# Nanobody mutations against the preprotein translocase subunit SecB from Flavobacteriaceae

Target, SecB: MKKSDISIEIFNAKALSFQVNNDNVFEGDLKFENINIALNSEFQIDEKNSAVGVKIDLTVILKENEKDLFGLSSFFEFGVYDLKDVLIKKDKNNILDSKFARKLLNIAIGGSRGMLSVYLSSTQYKGFTLPIANIPDDFFED

Starting nanobody, with residues numbered sequentially along each chain: QVQLVESGGGLVQVGGSLRLSCVVSGSIIIFYILGWYRQAPGKRREMVADIFNYDDINYAGSVKGRFTISRDNAKKTSYLQMNNVKPEDTGVYYCRLRLREDYWGQGTQVTVSS

This is the structural model for those sequences.
């Protein structure tokens, strides 16, 4: 079985928290050129249960004053069949193969984009959509 | 929990060079705002250099052309290369990581001597 054919399923997908800063008066569209996006992730490997957890922390920050506009934390649990086939030993720990980790991360970011759109729909930021991110290989967690 | 540890500070002669390092621990995958700030005695902490998004790098005017910020994702390390240092560069240098919260290192002293 090729690594690209590793079977996965989503065991859980949930929002952990959502914050919106209503102190800012904003007019017009949020554009990528006017904001910074802080996005980080943590992976949790559960070899016993052949599962990988992916936490996404996302914050959108206005460039001009570095104030938070809104943020979302989310969590995704994946069942990964043949998990050992996508683990790589590094130092004294097992980590995910980087291409496989990117696959899970892209799914989790996509899910987070959807959650965020729903949460923002009742705020002054409705209509904002998280841009599609091109995640380079050299930014993955080792 | 995200943590930042600076190193590489010390005494450096005017015109010399020094490289500061900041090791970031915790899970960091995507974009974040990573920067170096400094505080001279009796002054406010000021931005020296920031990296945000991919290649959006900003320098304070006083260091542009002399300092270079970079990162090594494999080592989870940010660098500030300080070249042609001046007495005005003396101060405590702090590594900053902006996610949902601001994370700051403990600071590393740089002293420029004549």
């Amino acid at each position: 079985m090729k690594k690209s054919d590793i079977s996965i399923e989503i065991f859980n997908a949930k929002a952990l928290s959502f914050q919106v800063n209503n102190d800012n008066v904003f007019e017009g569209d949020l554009k990528f050129e006017n904001i910074n996006i802080a996005l980080n992730s943590e992976f949790q490997i559960d070899e016993k249960n052949s599962a990988v957890g992916v936490k996404i922390d996302l914050t959108v920050i206005l460039k001009e004053n570095e104030k938070d506009l809104f943020g979302l934390s989310s969590f995704f649990e994946f069942g990964v069949y043949d998990l050992k086939d996508v683990l790589i030993k590094k130092d004294k720990n097992n980590i995910l193969d980087s291409k496989f980790a990117r696959k899970l991360l892209n799914i989790a970011i996509g899910g987070s984009r959807g959650m965020l759109s729903v949460y923002l729909s009742s705020t002054q930021y409705k209509g904002f959509t998280l841009p599609i991110a091109n995640i380079p290989d050299d930014f993955f967690e080792d | 929990q995200v943590q930042l540890v600076e190193s590489g500070g010390g005494l450096v002669q005017v015109g010399g060079s020094l490289r500061l390092s900041c090791v970031v621990s915790g899970s960091i995958i995507i974009f974040y705002i990573l920067g170096w700030y400094r505080q001279a005695p009796g002054k406010r902490r000021e931005m020296v250099a920031d990296i945000f998004n991919y290649d959006d790098i900003n320098y304070a005017g006083s260091v542009k052309g002399r300092f270079t910020i970079s990162r090594d994702n494999a080592k989870k390390t940010s660098y500030l290369q300080m070249n042609n240092v001046k007495p005005e560069d003396t101060g405590v240098y702090y590594c900053r990581l902006r996610l949902r919260e601001d994370y700051w290192g403990q600071g590393t002293q740089v002293t420029v001597s004549s």

Every structure and every binding effect described here is computed; none has been measured in a laboratory.

## I28T, Y54F, L99A

The starting nanobody is the first baseline. One design changes three of its loops at once: Ile28 in CDR1 becomes Thr, Tyr54 in CDR2 becomes Phe, and Leu99 in CDR3 becomes Ala. How does the trio compare with the baseline?

Result: Predicted binding is reduced, and the baseline stays as it was. In the baseline, Ile28 lies lightly against the target's Asn40, Ser41 and Phe139. Tyr54 reaches the backbone of target Asn134 with a side-chain hydrogen bond and rests on Pro136, while Leu99 covers Asn40. The model gives no reliable placement for the new design, so its contacts cannot be read. Two of the mutations shrink or polarize a greasy side chain, which may contribute, but the three changes cannot be separated.

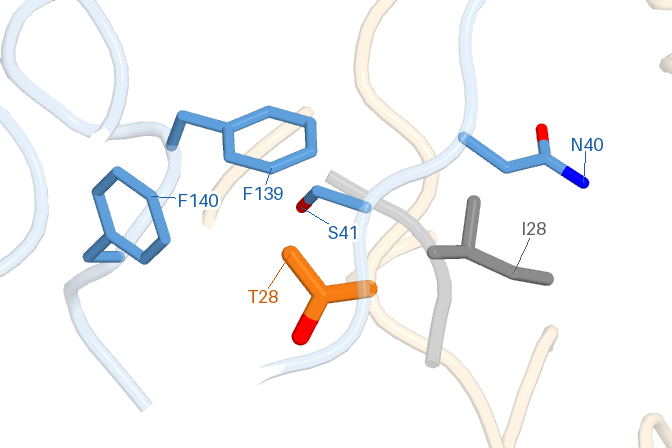
Close-up of I28T, with the old side chain in gray, the new one in orange and target residues Asn40, Ser41, Phe139 and Phe140 in blue. Each close-up shows one of several predicted models, with close polar atoms joined by dashes; a bond that most other predictions lack is treated as absent in the text.

## I28L, F31L

Two CDR1 positions change together: Ile28 becomes Leu, and Phe31 becomes Leu. Both new side chains are still hydrophobic. What does the pair do?

Result: The design comes out ahead in the prediction, and both mutations join the baseline. Leu28 now sits against the target's Ser41, Phe43, Phe139 and Phe140, and gains a backbone-to-backbone hydrogen bond with Ser41. Position 31 keeps its backbone bond to target Leu39, and Leu31 also touches Ile37 and Leu39. Elsewhere, Asn53 gains contact with target Asn36 and Ile37, and Leu99 with Ala38, while Tyr54 leaves Pro136. The broader hydrophobic contact at 28 likely helps, though the pair was tested only together.

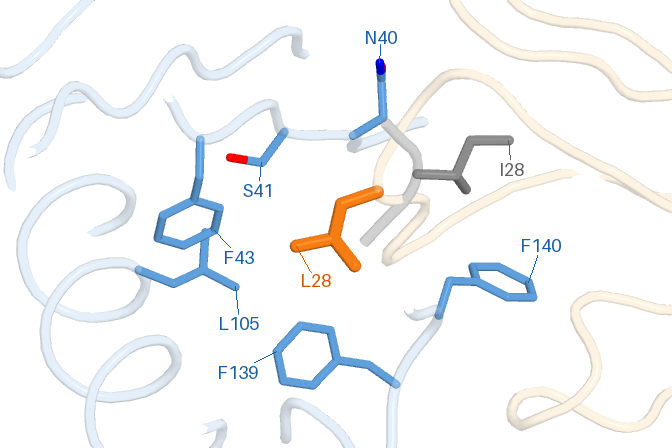
Close-up of I28L, with target residues Asn40, Ser41, Phe43, Leu105, Phe139 and Phe140 drawn.

## G26R, L31V

Gly26, at the start of CDR1, becomes Arg, and Leu31 becomes the shorter Val. Does a positive charge at one position and a trimmed side chain at the other suit this surface?

Result: The design is strongly disfavored by the calculation, and neither mutation is kept. In the baseline, Gly26 only grazes the target's Glu42, and Leu31 covers Ile37 and Leu39 while holding its backbone bond to Leu39. An Arg near Glu42 might look attractive on charge alone, but no dependable complex is predicted. Val offers less hydrophobic surface than Leu, which may matter, yet the result cannot be assigned to either mutation.

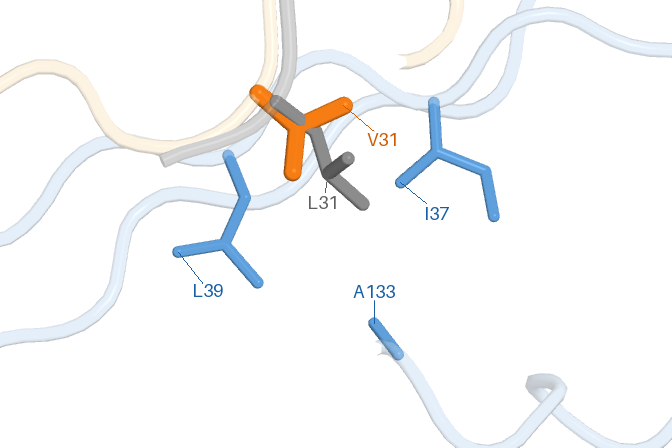
Close-up of L31V, with target residues Ile37, Leu39 and Ala133 drawn.

## I29V

Ile29, in CDR1, becomes Val, a loss of one carbon. Can so small a change register?

Result: Predicted binding is improved, and Val29 enters the baseline. Ile29 has only slight contact with the target's Leu39 and Asn40; Val29 has the same slight contact and adds a light touch on Phe139. That difference is too small to explain the gain, so the cause stays open.

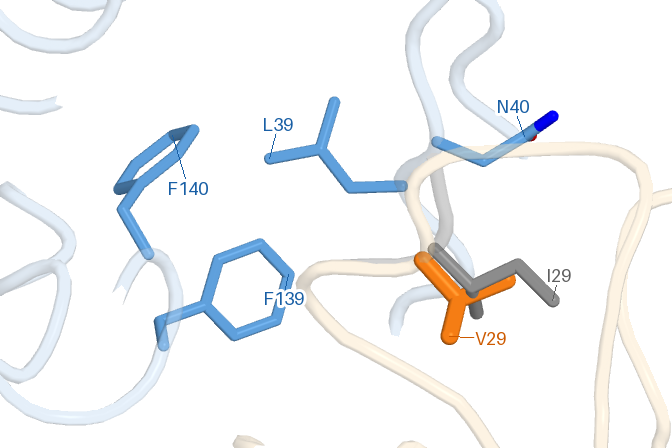
Close-up of I29V, with target residues Leu39, Asn40, Phe139 and Phe140 drawn.

## L31F, N53S, Y54F

Three mutations arrive together. Leu31 in CDR1 returns to Phe, the residue of the starting nanobody; in CDR2, Asn53 becomes Ser and Tyr54 becomes Phe. What happens when two aromatic rings and a smaller polar residue are combined?

Result: This design is predicted to bind better, and all three mutations are carried forward. Phe31 now covers the target's Ile37, Ala38, Leu39, Pro131 and Ala133, more than Leu31 did, and keeps the backbone bond to Leu39. Ser53 retains the contacts Asn53 had with Asn36 and Ile37 and adds a side-chain hydrogen bond to Asn36. Phe54 settles against Phe32, Ile37 and Pro131, where Tyr54 had only a faint contact with Pro131. Tyr32 gains a backbone bond with Ile37, and Asp50 is no longer close to the like-charged Glu66. Larger hydrophobic contact is a plausible reason, but the trio cannot be divided.

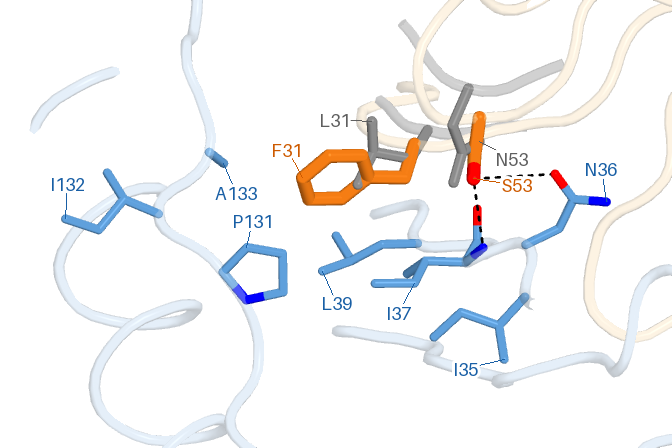
Close-up of L31F and N53S, with target residues Ile35, Asn36, Ile37, Leu39, Pro131, Ile132 and Ala133 drawn.

## S27D

Ser27, in CDR1, becomes Asp. The side chain remains small and polar but now carries a negative charge. Does the charge matter?

Result: The design falls far behind in the prediction, and Ser27 stays. Both residues hydrogen-bond to the target's Asn40, but Asp27 also lies close to Glu42, which has the same charge. Repulsion between the two is the likely problem. Nearby, Leu28 loses its contact with Ser41 and Phe139, and Tyr32 loses its backbone bond with Ile37. Asp50 again sits near Glu66. New contacts from Val29 to Asn40 and from Ile30 to Phe139 do not make up the difference.

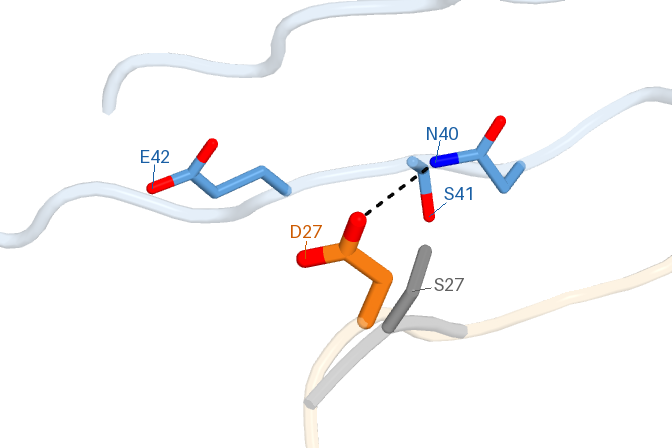
Close-up of S27D, with target residues Asn40, Ser41 and Glu42 drawn.

## S27Y, D56G, L99M

One mutation falls in each CDR: Ser27 becomes the bulky Tyr, Asp56 in CDR2 becomes Gly, and Leu99 in CDR3 becomes Met. How does the calculation rank them together?

Result: Predicted binding is greatly reduced, and the baseline is unchanged. There, Ser27 hydrogen-bonds to the target's Asn40, Asp56 forms a salt bridge with Lys63, and Leu99 covers Ala38 and Asn40. The new design has no trustworthy pose to compare. Gly has no charged side chain, so it cannot replace the Asp56 salt bridge; that may be part of the loss, but the other two mutations could share in it.

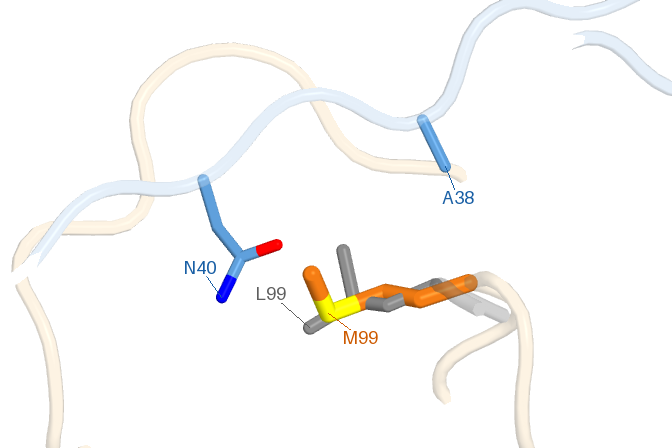
Close-up of L99M, with the variant laid onto the earlier design's pose and target residues Ala38 and Asn40 drawn.

## Y32L, S53R, L99M

Here Tyr32 in CDR1 becomes Leu, Ser53 in CDR2 becomes Arg, and Leu99 in CDR3 becomes Met. Can the interface absorb all three?

Result: The design is heavily disfavored by the calculation, and none of the three is kept. The nanobody is also predicted to sit differently on the target. Leu32 loses the backbone bond Tyr32 had with Ile37 and is only loosely near Asn40 and Ser41. Arg53 contacts Ile37 and Pro131 and bonds to the backbones of Ile37 and Ile132, but gives up Asn36. Met99 leaves Ala38 and Asn40 for slight contact with Glu42 and Asp57. Because the whole pose moves, these differences cannot be pinned on single mutations.

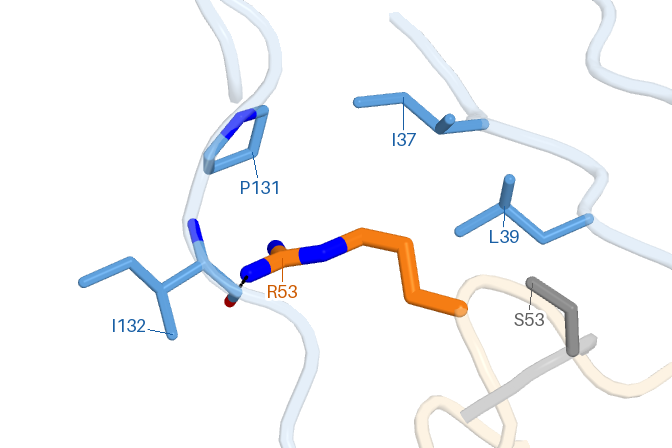
Close-up of S53R, with the old binder laid onto the new pose and target residues Ile37, Leu39, Pro131 and Ile132 drawn.

## F31G

Phe31 alone changes, to Gly, which removes the entire side chain. How much rests on that ring?

Result: Predicted binding drops sharply, so Phe31 remains. In the baseline its ring covers the target's Ile37, Ala38, Leu39, Pro131 and Ala133, while its backbone bonds to Leu39. With Gly, the model finds no convincing complex. Gly has no side chain to cover that hydrophobic patch, the likely reason for the loss, and here no other mutation clouds the reading.

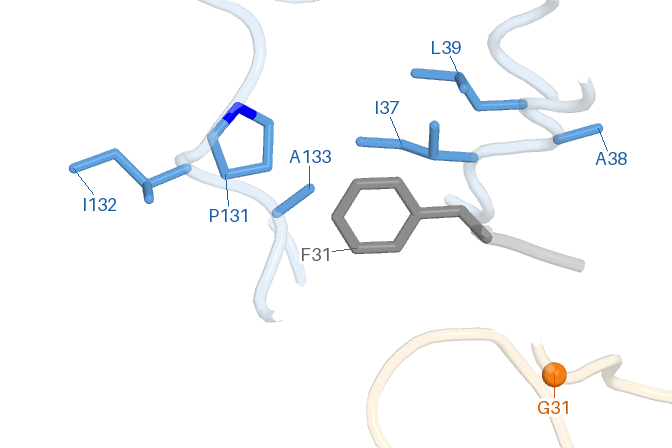
Close-up of F31G, with the variant laid onto the earlier design's pose and target residues Ile37, Ala38, Leu39, Pro131, Ile132 and Ala133 drawn.

## I30V, F31Y, F52N, R96N

Four mutations span all three CDRs: Ile30 to Val and Phe31 to Tyr in CDR1, Phe52 to Asn in CDR2, and Arg96 to Asn in CDR3. Where does the combination land?

Result: It comes out far behind in the prediction, and the baseline holds. The baseline residues do varied work: Ile30 covers the target's Leu39, Asn40 and Leu105, Phe31 its hydrophobic patch, Phe52 Asn36 and Lys63, and Arg96 forms a salt bridge with Glu66. No reliable pose shows what replaces them. Asn is uncharged and cannot restore the salt bridge, but with four changes the share of each is unknown.

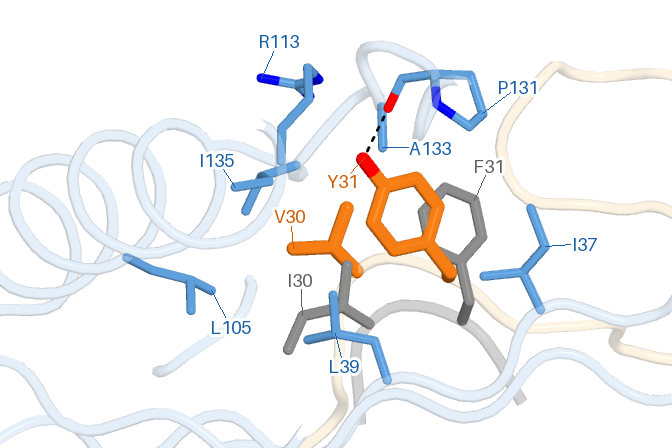
Close-up of F31Y and I30V, with target residues Ile37, Leu39, Leu105, Arg113, Pro131, Ala133 and Ile135 drawn.

## R96Y

Arg96, in CDR3, becomes Tyr, with nothing else altered. Can an aromatic ring stand in for a positive charge?

Result: The design is predicted to bind much worse, and Arg96 stays. Arg96 makes a salt bridge with the target's Glu66. Tyr is neutral and cannot form one, which probably accounts for much of the loss. The model offers no firm placement for the variant, so any new contact is unknown.

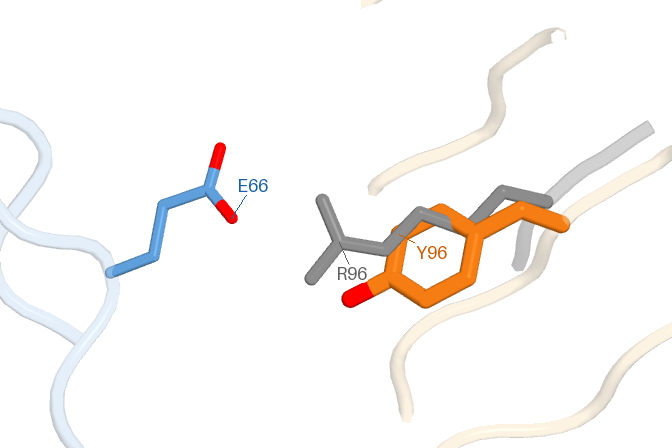
Close-up of R96Y, with target residue Glu66 drawn.

## I33V, S53K, R96S, R98K

Ile33 in CDR1 becomes Val, Ser53 in CDR2 becomes Lys, and in CDR3 Arg96 becomes Ser while Arg98 becomes Lys. What is the combined effect?

Result: Predicted binding is far weaker, and all four mutations are dropped. In the baseline, Ile33 touches the target's Asn36, Ser53 bonds with Asn36 and Ile37, Arg96 pairs with Glu66, and Arg98 reaches Ile61, the backbone of Glu66 and the charge of Asp68. The variant's pose is too uncertain to interpret. Ser at 96 cannot supply the lost positive charge, a likely contributor, but the group leaves the other three unresolved.

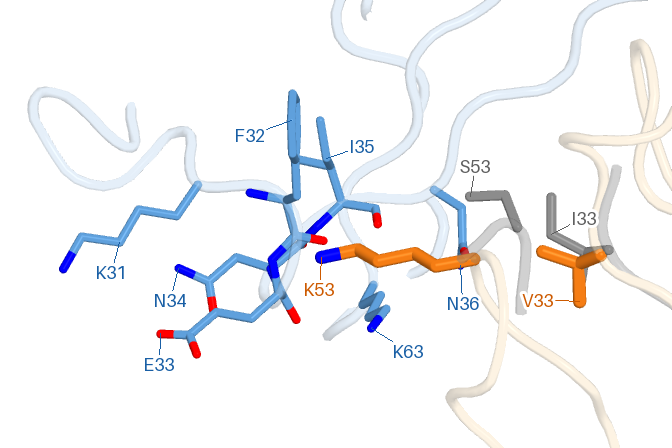
Close-up of S53K and I33V, with the variant laid onto the earlier design's pose and target residues Lys31, Phe32, Glu33, Asn34, Ile35, Asn36 and Lys63 drawn.

## L34I

Leu34, in CDR1, becomes Ile, a residue of the same size with a different branching. Does it make a difference?

Result: Predicted binding is improved, and Ile34 joins the baseline. Neither Leu34 nor Ile34 has a lasting contact with the target, and the one recorded change is a loss: Tyr32 no longer shares a backbone bond with Ile37. The contacts therefore do not explain the gain.

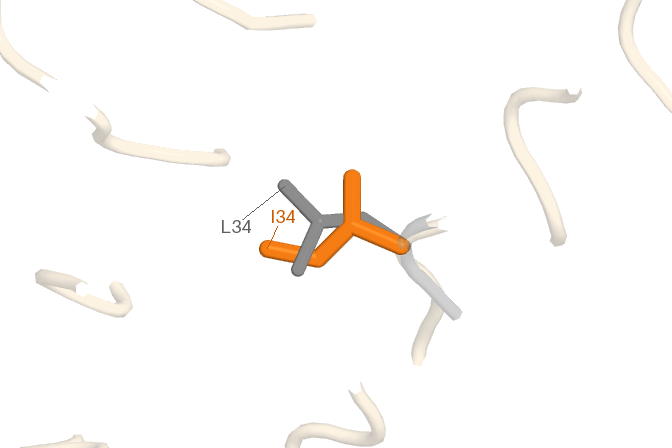
Close-up of L34I, with no target residue close enough to be drawn.

## S27T, F52Y, R98K, R100K

Four conservative mutations come together: Ser27 to Thr in CDR1, Phe52 to Tyr in CDR2, and Arg98 and Arg100 to Lys in CDR3. Each keeps the general character of the old residue. Is that enough to keep the interface, or to change it?

Result: The design is favored by the calculation, and all four mutations enter the baseline. Thr27 preserves the hydrogen bonds to the target's Asn40 and to the backbone of Ser41, and Tyr52 stays against Asn36 and Lys63. Lys98 keeps Ile61 but gives up Asp68 and the backbone of Glu66. Lys100 takes over the salt bridge with Asp68, leaving the hydrogen bonds Arg100 had with Thr59, Ser73 and the backbone of Leu58. Ile30 also gains Ile135. Keeping a positive charge paired with Asp68 fits the result, but no single mutation can claim it.

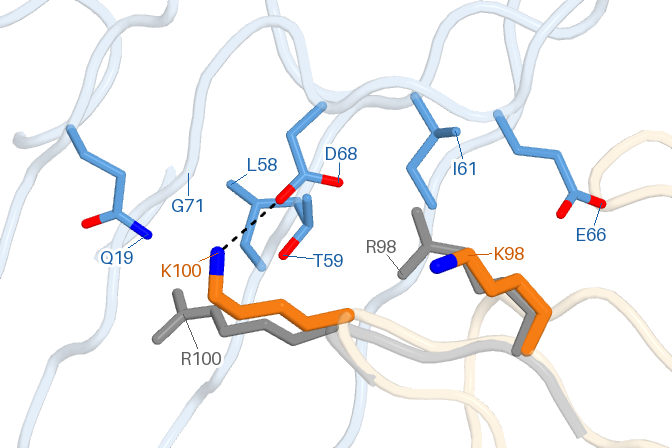
Close-up of R100K and R98K, with target residues Gln19, Leu58, Thr59, Ile61, Glu66, Asp68 and Gly71 drawn.

## V29Y

Val29, in CDR1, becomes Tyr, a much larger aromatic residue. Does this position have use for the extra bulk?

Result: The design lands far behind the baseline in the prediction, and Val29 stays. Val29 has only light contact with the target's Leu39, Asn40 and Phe139. Tyr29 yields no dependable complex. Its size is the likely difficulty, though without a clear pose a clash cannot be shown.

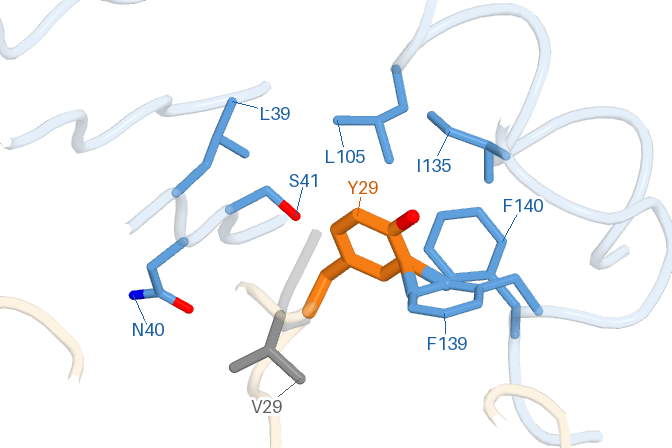
Close-up of V29Y, with target residues Leu39, Asn40, Ser41, Leu105, Ile135, Phe139 and Phe140 drawn.

## L28N

Leu28, in CDR1, becomes Asn, exchanging a hydrophobic side chain for a polar one. Which does the surface prefer?

Result: Predicted binding is essentially unchanged, and the baseline keeps Leu28. Asn28 retains the backbone bond with the target's Ser41 and the contacts with Ser41, Phe139 and Phe140. It loses Phe43 but adds a side-chain hydrogen bond to the backbone of Ser41. The polar gain may offset the hydrophobic loss. Asp102 also moves out of range of the like-charged Glu66.

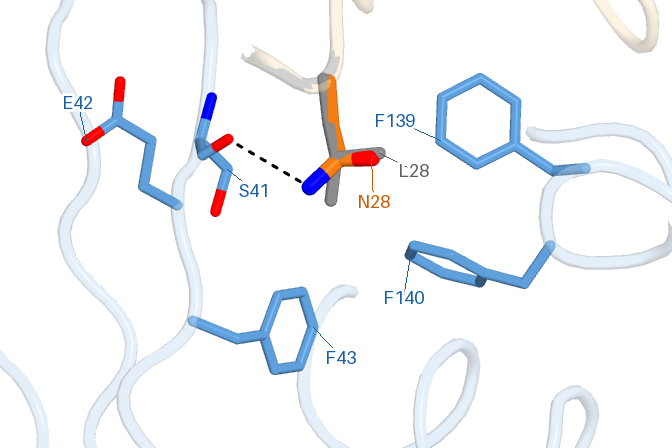
Close-up of L28N, with target residues Ser41, Glu42, Phe43, Phe139 and Phe140 drawn.

## F31K, F54L

Phe31 in CDR1 becomes Lys, and Phe54 in CDR2 becomes Leu. Can the interface do without both rings?

Result: Predicted binding is greatly reduced, and both Phe residues stay. Phe31 covers the target's Ile37, Ala38, Leu39 and Ala133; Phe54 covers Phe32, Ile37 and Pro131. The variant has no well-defined pose. A charged Lys is poorly suited to a hydrophobic patch, a probable factor, but the effect of F54L is not isolated.

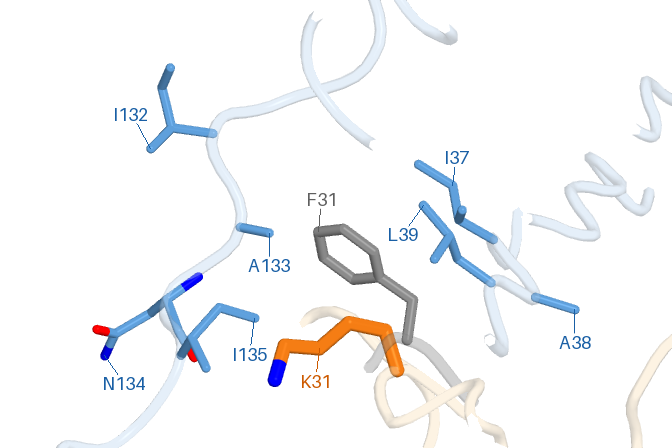
Close-up of F31K, with the variant laid onto the earlier design's pose and target residues Ile37, Ala38, Leu39, Ile132, Ala133, Asn134 and Ile135 drawn.

## The best design

The last baseline is the overall best, and it is predicted to bind far better than the starting nanobody. It differs from the start by S27T, I28L, I29V, L34I, F52Y, N53S, Y54F, R98K and R100K.

Final nanobody: QVQLVESGGGLVQVGGSLRLSCVVSGTLVIFYIIGWYRQAPGKRREMVADIYSFDDINYAGSVKGRFTISRDNAKKTSYLQMNNVKPEDTGVYYCRLKLKEDYWGQGTQVTVSS

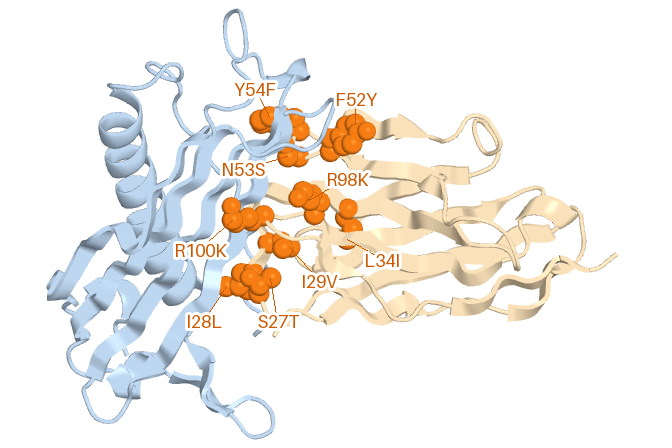
The whole final complex, with the target in pale blue, the binder in pale orange and the side chains that differ from the start as orange spheres.

## What this target wants from a binder

The predictions favor a hydrophobic CDR1 centered on position 31. Phe there covers Ile37, Ala38, Leu39 and Ala133 of the target, and its loss to Gly alone is costly. Leu31 appeared in one improved design, so Phe is not the only workable choice; Val, Tyr and Lys appeared only in poor combinations. Position 28 accepts Leu or Asn about equally, and both keep the backbone bond with Ser41. Position 29 favors a small Val over a bulky Tyr.

Charge should match the surface. Arg96 faces Glu66, and replacing it with neutral Tyr is strongly disfavored; Asn and Ser also appeared in poor designs, though alongside other changes. Lys100 pairs with Asp68 and Asp56 with Lys63, but neither pairing was tested alone. Near Glu42, position 27 favors a small, uncharged hydroxyl residue, Ser or Thr, and a negative charge there is best avoided.

Other preferences are less certain. Ser53 and Phe54 entered together with Phe31, and Tyr52 and Lys98 arrived within a group of four. Y54F and R98K each also appeared in a losing combination, so their value may depend on their surroundings. Leu99 touches Ala38 and Asn40, and designs replacing it with Ala or Met did poorly, always with other mutations present. Finally, L34I shows that a residue without steady target contact can still shift the prediction, for reasons the contacts do not reveal.